Client: The target is a DUF2203 family protein from Archaea: MSDTSEVPIYSGRPMSITDLLNHETAISEIPSGAKIVTIEEARMGLKEASRCLVELQAISDISGDLTEELDIILESYDSKHDHVTEIADYLASMIQSWHSVVKRLESTGARMACLELGRLEWYGVVDEKVVQYSWCIGEEDIEWYHELNSSFLSRKPLIEA

The starting nanobody, numbered sequentially along its chain, is: EVQLVESGGGLVQPGGSLRLSCAASGRTDDLYFMAWFRQAPGQEREFVAGILWTSSATLYADSVRGRFTNSRDNSKNTLYLQMNSLRAEDTAVYYCAADGFGGTRGRRPRLSPDYWGQGTLVTVSS

Co-folded model of the target and the binder:
Amino acid sequence: MSDTSEVPIYSGRPMSITDLLNHETAISEIPSGAKIVTIEEARMGLKEASRCLVELQAISDISGDLTEELDIILESYDSKHDHVTEIADYLASMIQSWHSVVKRLESTGARMACLELGRLEWYGVVDEKVVQYSWCIGEEDIEWYHELNSSFLSRKPLIEA
Amino acid sequence: EVQLVESGGGLVQPGGSLRLSCAASGRTDDLYFMAWFRQAPGQEREFVAGILWTSSATLYADSVRGRFTNSRDNSKNTLYLQMNSLRAEDTAVYYCAADGFGGTRGRRPRLSPDYWGQGTLVTVSS
Repeated sequence: MSDTSEVPIYSGRPMSITDLLNHETAISEIPSGAKIVTIEEARMGLKEASRCLVELQAISDISGDLTEELDIILESYDSKHDHVTEIADYLASMIQSWHSVVKRLESTGARMACLELGRLEWYGVVDEKVVQYSWCIGEEDIEWYHELNSSFLSRKPLIEA
Repeated sequence: EVQLVESGGGLVQPGGSLRLSCAASGRTDDLYFMAWFRQAPGQEREFVAGILWTSSATLYADSVRGRFTNSRDNSKNTLYLQMNSLRAEDTAVYYCAADGFGGTRGRRPRLSPDYWGQGTLVTVSS
């Protein structure tokens, strides 16, 4: 039996419409070196992780707006070099912020499962099995998980004493 | 639980300058975006300038680019708008606005501010 699995690499890139319908890759085992956390650790990090998610969403939205503005300016300003340079500087600053925020997110153990829908996941353990704790914008706390070979839509409630 | 108070508005001649201030109070450590908007009589409120806390990058509406400068102090509690080369069409009530993390944990940010100040009037007239 092969024990090699394709490890999904978190990129932080904007998600497509396909991502909206299928937001995680099913895997058979976690990536080598992946951080596994307890539910308590994930919950303690949730405030910081959710702030990072909001920051990444804002950066993505601003970058998209600036790209659209750049396109309009290039069609409208055949000689307005300063406007193009200013927007390029903004975009460079957004890239730097993106990387900084991604590092903060990773320090909580969270992975960005879907940027557009605001979904975060952590590798954890339930009943001695490695799982993914699941949280989405709008939820008060981390109360769901799913097995590695399933996805967000098949989440199960965490049962706590 | 963020309050925003604008100041610095007034009467100025065309070509003149004004500096607006917006003092934020309350849970200011939760702010991630602050901006200036303005509303002239008979017009819709329009974006003027904004700043994203994490990058300190500023954004400007085309109508003010090169004339207005958005900035903040080191405490991150006060937003400034330096307005130079003022024109009659800059006459408006200027509003400070902000978004905070506390209101966005349960929803996607839209860069559509939840907190607003009461505004400060800027009149550019001979």

Consultant: All structures and outcomes here are computed predictions, and real binding may differ.

Client: The first trial is T58E in CDR2. The starting design has no reliable pose, so T58's contacts are unknown. Gain, loss or neutral for binding?

Consultant: A predicted gain, making this the current lead. E58 only grazes target Y90, which does not explain the improvement.

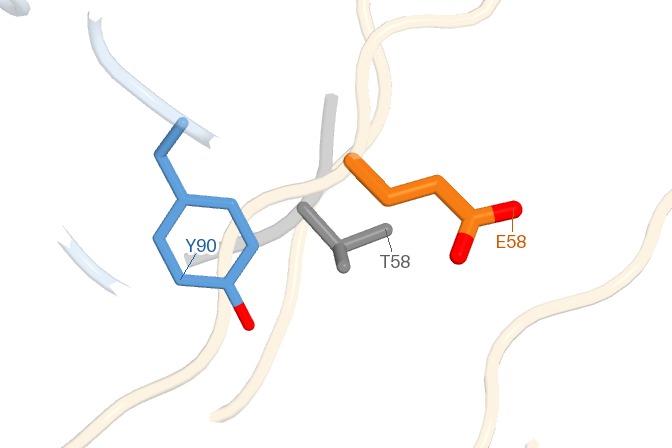
T58E beside target Y90, with the old side chain gray, the new one orange and target residues blue. Only one of the repeated predictions is pictured each time, with dashes for its possible hydrogen bonds; the description keeps to bonds found in a majority of the models.

Client: Next is S55D+A57V+E58L in CDR2. S55 hydrogen-bonds to target S97, A57 brushes target S93, M94 and S97, and E58 grazes Y90. Verdict?

Consultant: Predicted to be highly detrimental, with no convincing pose. Losing the serine's hydrogen bond may contribute, but the three effects cannot be separated.

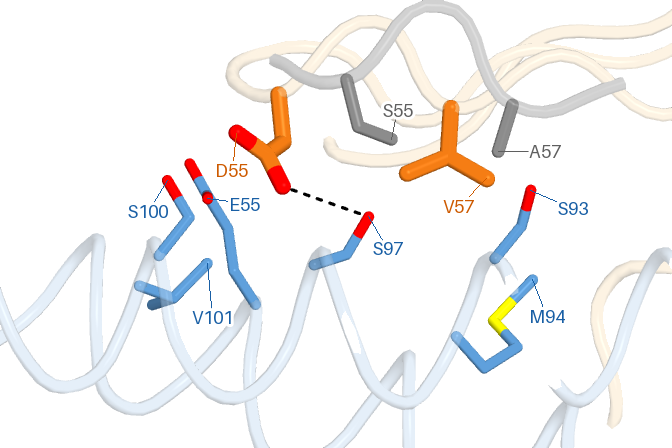
S55D and A57V near target S93, M94 and S97.

Client: In CDR3, R108 rests against target D61. Would R108N bind weaker than the current lead, or stronger?

Consultant: Stronger, by prediction, so it is kept. N108 hydrogen-bonds to target D65, makes a backbone hydrogen bond with D61 and touches I62, while binder R105 gains a salt bridge to D61. The shorter amide seems to fit this acidic stretch of helix.

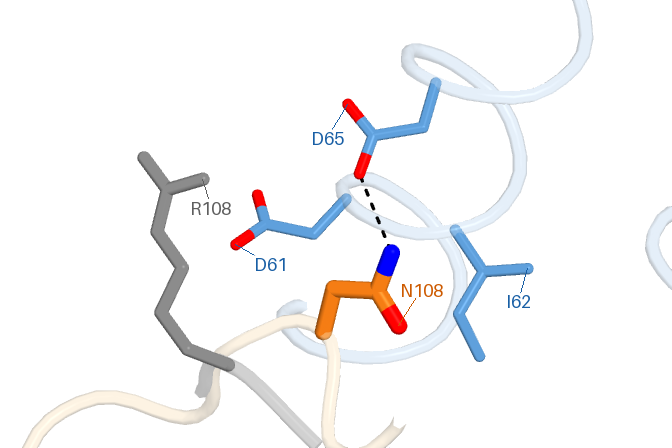
R108N with target D61, I62 and D65.

Client: G103 in CDR3 skims target loop residues I137 and G138. Would G103K be worth keeping?

Consultant: No, predicted binding declines sharply, and no reliable pose remains. The glycine's sparse contacts do not explain why.

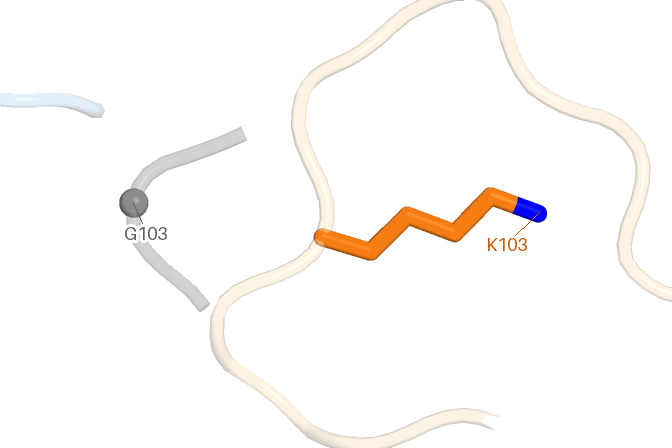
G103K laid onto the earlier design's pose.

Client: G106 in CDR3 has a backbone hydrogen bond with target Q57. Is G106P a gain, a loss or neutral?

Consultant: A predicted loss. P106 makes no steady contact, and binder R105 and N108 each lose a bond to target D61. Proline lacks a backbone NH and restricts the chain, which may distort the loop.

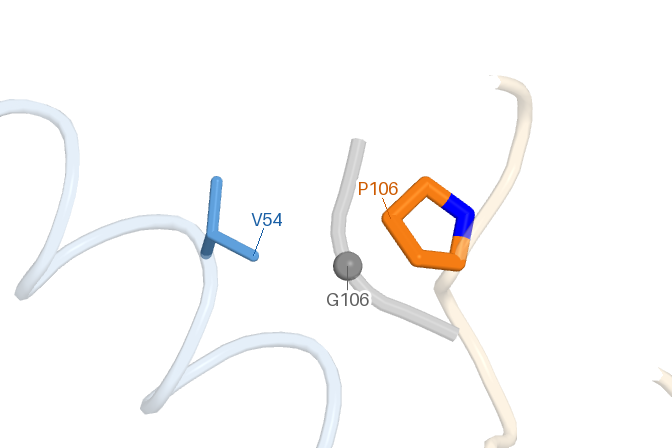
G106P near target V54, with the old binder laid onto the new pose.

Client: And the verdict on G106F, replacing that same partner of target Q57?

Consultant: Strongly detrimental in the prediction, with no dependable pose. Together, the two replacements suggest that this position needs glycine's small size or flexibility.

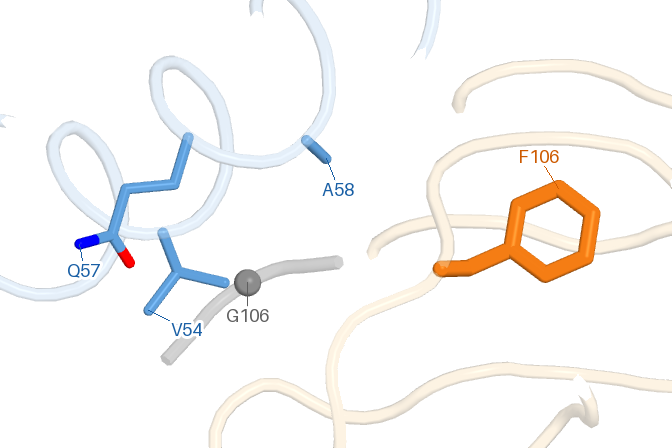
G106F laid onto the earlier pose, near target V54, Q57 and A58.

Client: L52 in CDR2 lies against target M94. Would L52F bind weaker or stronger?

Consultant: Probably neither; the predictions are roughly equal, so leucine stays. F52 reaches target A58, I59 and I62 as well as M94, but salt bridges to target R51 and D61 disappear elsewhere. Those losses may offset the extra hydrophobic contact.

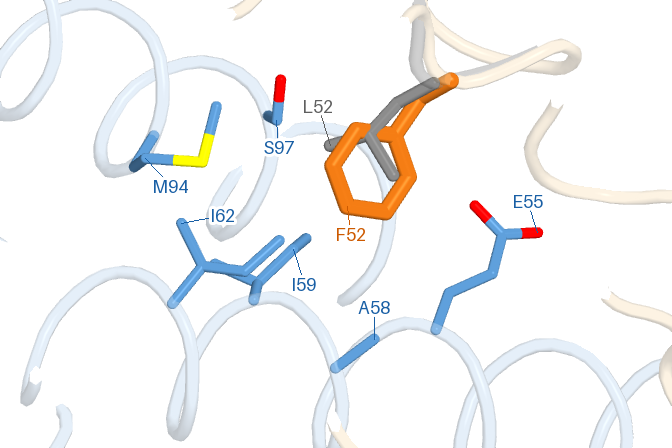
L52F among target A58, I59, I62 and M94.

Client: F101 in CDR3 covers target R51, V54 and E55. If F101A were adopted, would it be worth keeping?

Consultant: No, expected binding falls steeply and the pose becomes uncertain. Alanine is probably too small to cover that helical surface.

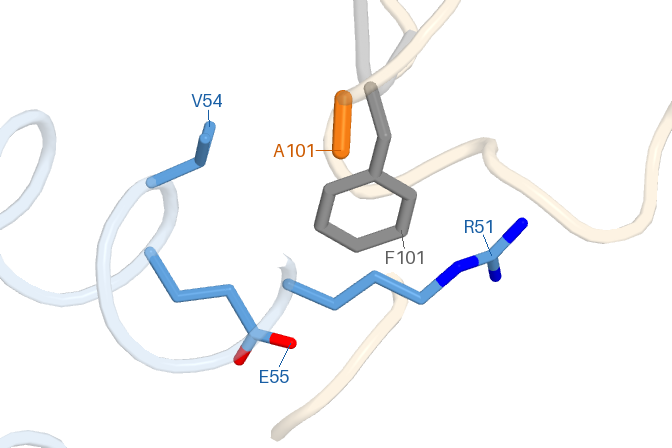
F101A laid onto the earlier pose, beside target R51, V54 and E55.

Client: Binder E58 just reaches target Y90. How would you label E58L alone: gain, loss or neutral?

Consultant: A predicted loss. Leucine grazes Y90 too, so the contacts offer no explanation. Glutamate's charge may matter, since it also outperforms threonine.

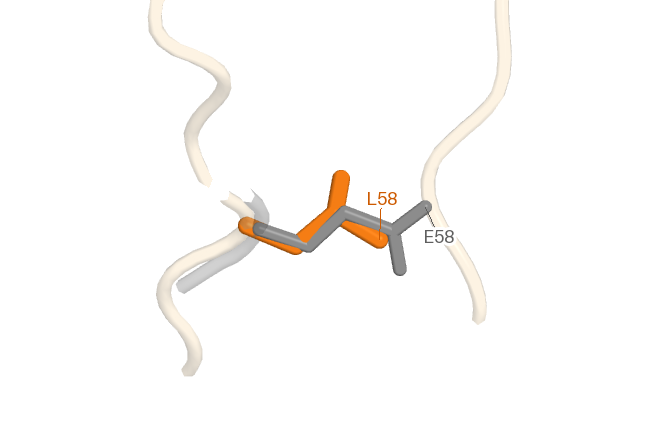
Close-up of E58L.

Client: Now W53A+N108R+D114Q. W53 in CDR2 and D114 in CDR3 have no steady target contacts, while N108 bonds to target D61 and D65. Verdict?

Consultant: Severely detrimental, as modelled, without a credible pose. Undoing the helpful asparagine probably contributes, though the other two residues might support the loops' shapes.

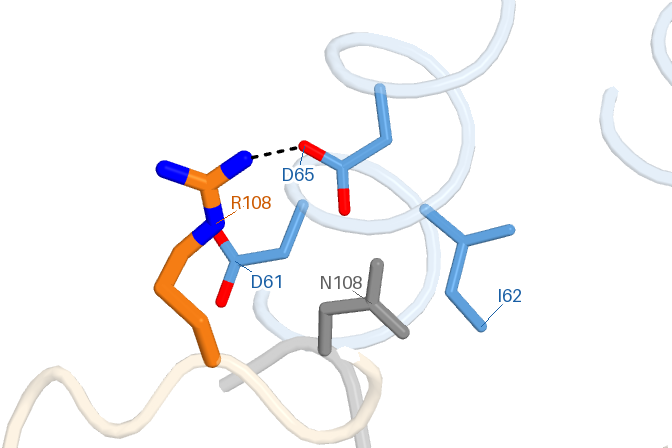
N108R with target D61, I62 and D65.

Client: Back to binder G103, at the edge of target I137 and G138. Is G103L weaker or stronger?

Consultant: Predicted to be about equal, so it is not adopted. L103 settles against G138, suggesting there is room for a side chain but little to gain from that contact.

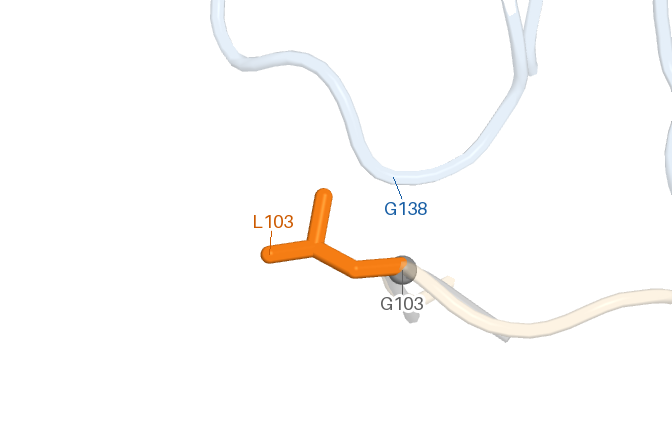
G103L beside target G138.

Client: Consider T54V+A57L+G103K. T54 in CDR2 hydrogen-bonds to target E55 and R104. A57 brushes target S93, M94 and S97, and G103 skims I137 and G138. Worth keeping?

Consultant: Yes, predicted binding improves, and all three enter the current lead. Binder V54 nestles against target R51, E55, V101 and R104, with backbone hydrogen bonds to E55 and R104. L57 packs where alanine only brushed, while K103 still skims the target loop. Binder D29 and D30 gain salt bridges to target K47, although D30 loses its bridge to R51.

Fuller hydrophobic packing in CDR2 is a plausible cause, but no single mutation can take the credit. G103K fares badly alone, so its effect apparently depends on the surrounding sequence.

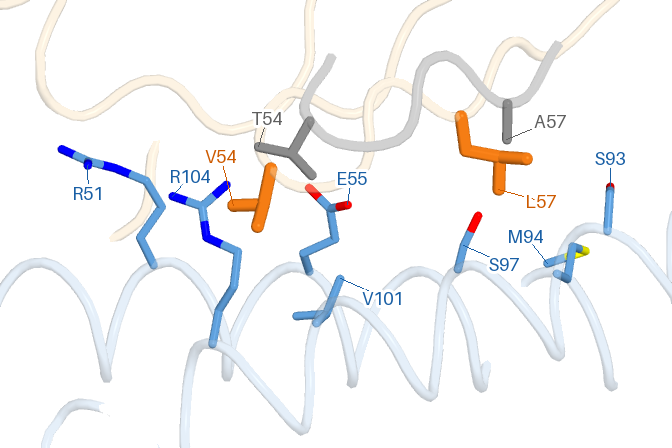
T54V and A57L with target R51, E55, S93, M94, S97, V101 and R104.

Client: Binder L52 now touches target E55 and I59. Is L52D a gain, a loss or neutral?

Consultant: A large predicted loss, leaving no trustworthy pose. Aspartate likely sacrifices hydrophobic contact with I59 and puts a negative charge beside E55.

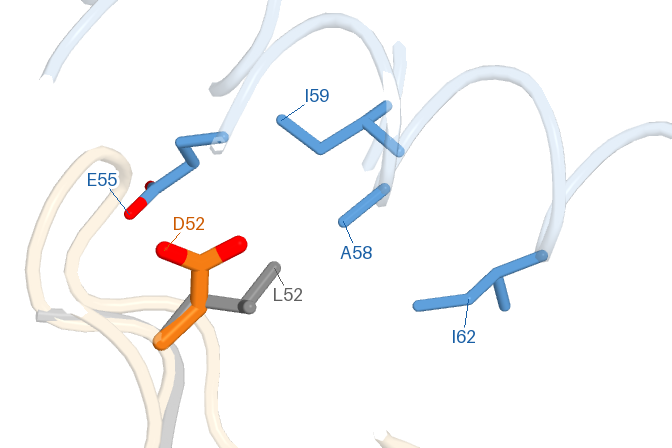
L52D laid onto the earlier pose, near target E55, A58, I59 and I62.

Client: Binder F101 now lies against target K47, R51 and V54. Verdict on F101I?

Consultant: Beneficial in the prediction, and carried forward. I101 contacts target S50 and R51. In CDR1, L31 gains a backbone hydrogen bond to target R51 and Y32 meets target E55. Isoleucine may retain bulk that alanine lacks while letting CDR1 settle closer.

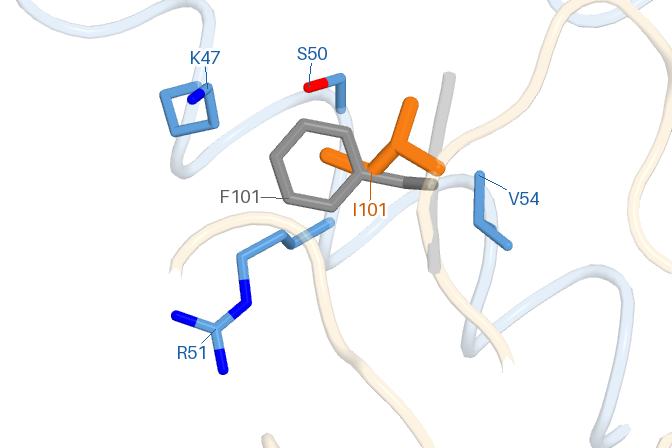
F101I with target K47, S50, R51 and V54.

Client: Would L52A, shortening the leucine against target E55 and I59, bind weaker or stronger?

Consultant: Much weaker is the expectation, with no settled pose. Phenylalanine is tolerated here while alanine and aspartate are not, which points to a need for hydrophobic bulk.

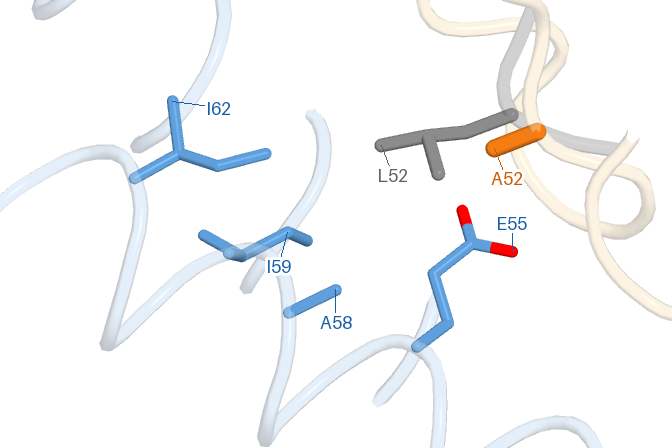
L52A with target E55, A58, I59 and I62.

Client: R107 in CDR3 only lightly contacts target A58 and D61. Would R107P be worth adopting?

Consultant: No, computed binding drops greatly. The nanobody takes a different pose, with P107 grazing target S60, L115 and E116. Proline may force an unsuitable loop shape.

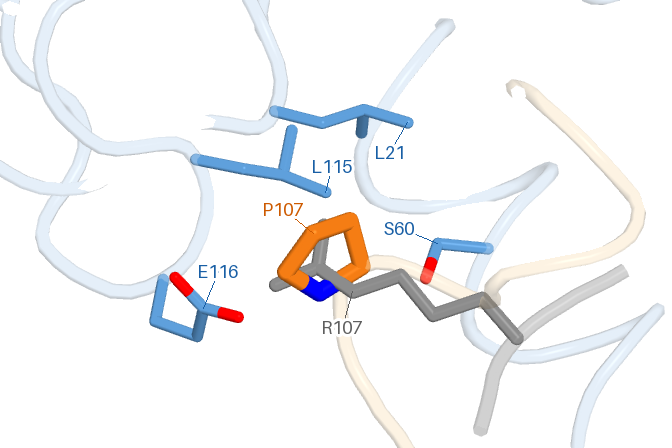
R107P near target L21, S60, L115 and E116, with the old binder laid onto the new pose.

Client: Binder V54 packs against target R51, E55, V101 and R104, with backbone bonds to E55 and R104. Gain, loss or neutral for V54P?

Consultant: A modelled loss. P54 touches target R51, C52, E55 and R104, but both backbone bonds vanish, as does binder W53's to E55. Proline probably disrupts the backbone geometry those bonds need.

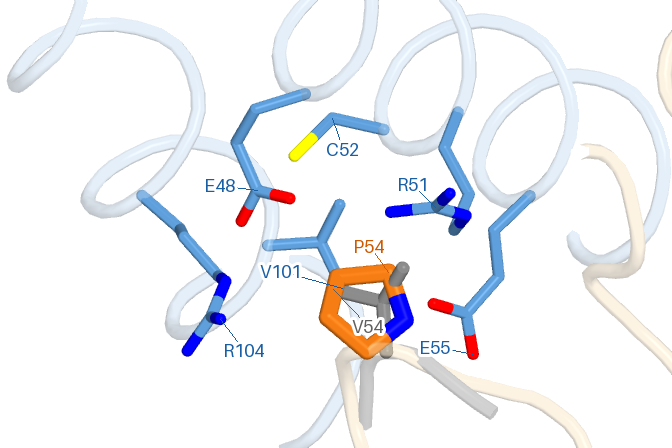
V54P among target R51, C52, E55, V101 and R104.

Client: Take Y32H+G102D+P109L. Y32 in CDR1 contacts target V54, E55 and A58. In CDR3, G102 skims target I137 and G138, and P109 rests on target A58 and I62. Verdict?

Consultant: Predicted to be very detrimental. H32 keeps only target V54, D102 has no steady contact, and L109 merely brushes A58 and I62. Poorer packing along the helix may be responsible, though no mutation is isolated.

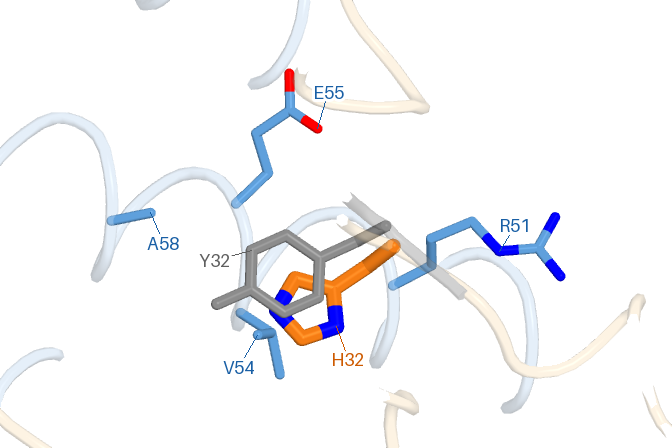
Y32H with target R51, V54, E55 and A58.

Client: Which design is best overall?

Consultant: The one carrying T54V+A57L+T58E+F101I+G103K+R108N. It is predicted to bind far better than the start, with a confidently modelled interface: EVQLVESGGGLVQPGGSLRLSCAASGRTDDLYFMAWFRQAPGQEREFVAGILWVSSLELYADSVRGRFTNSRDNSKNTLYLQMNSLRAEDTAVYYCAADGIGKTRGRNPRLSPDYWGQGTLVTVSS

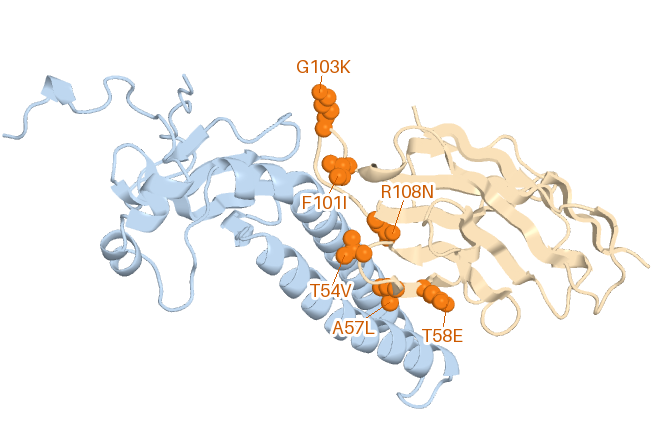
The final complex, with the target pale blue, the binder pale orange and side chains changed from the start as orange spheres.

Client: What does this target want from a binder?

Consultant: The predictions favor hydrophobic packing along the target helix from K47 to D65, with polar partners at both ends. Binder Y32, L52, I101 and P109 cover the middle, where position 52 needs a large hydrophobic side chain and 101 does best with isoleucine. At one end, binder D29 and D30 pair with target K47. At the other, binder R105 forms salt bridges with target D61 and E116, and binder N108 hydrogen-bonds to D61 and D65.

In CDR2, V54 and L57 extend the packing to the target's helical stretch from S93 to R104, while binder residues 53 to 55 make backbone hydrogen bonds with target E55. The predictions also favor glutamate at binder position 58 and glycine at 106. They argue against alanine at 52 or 101, aspartate at 52, and proline at 54, 106 or 107.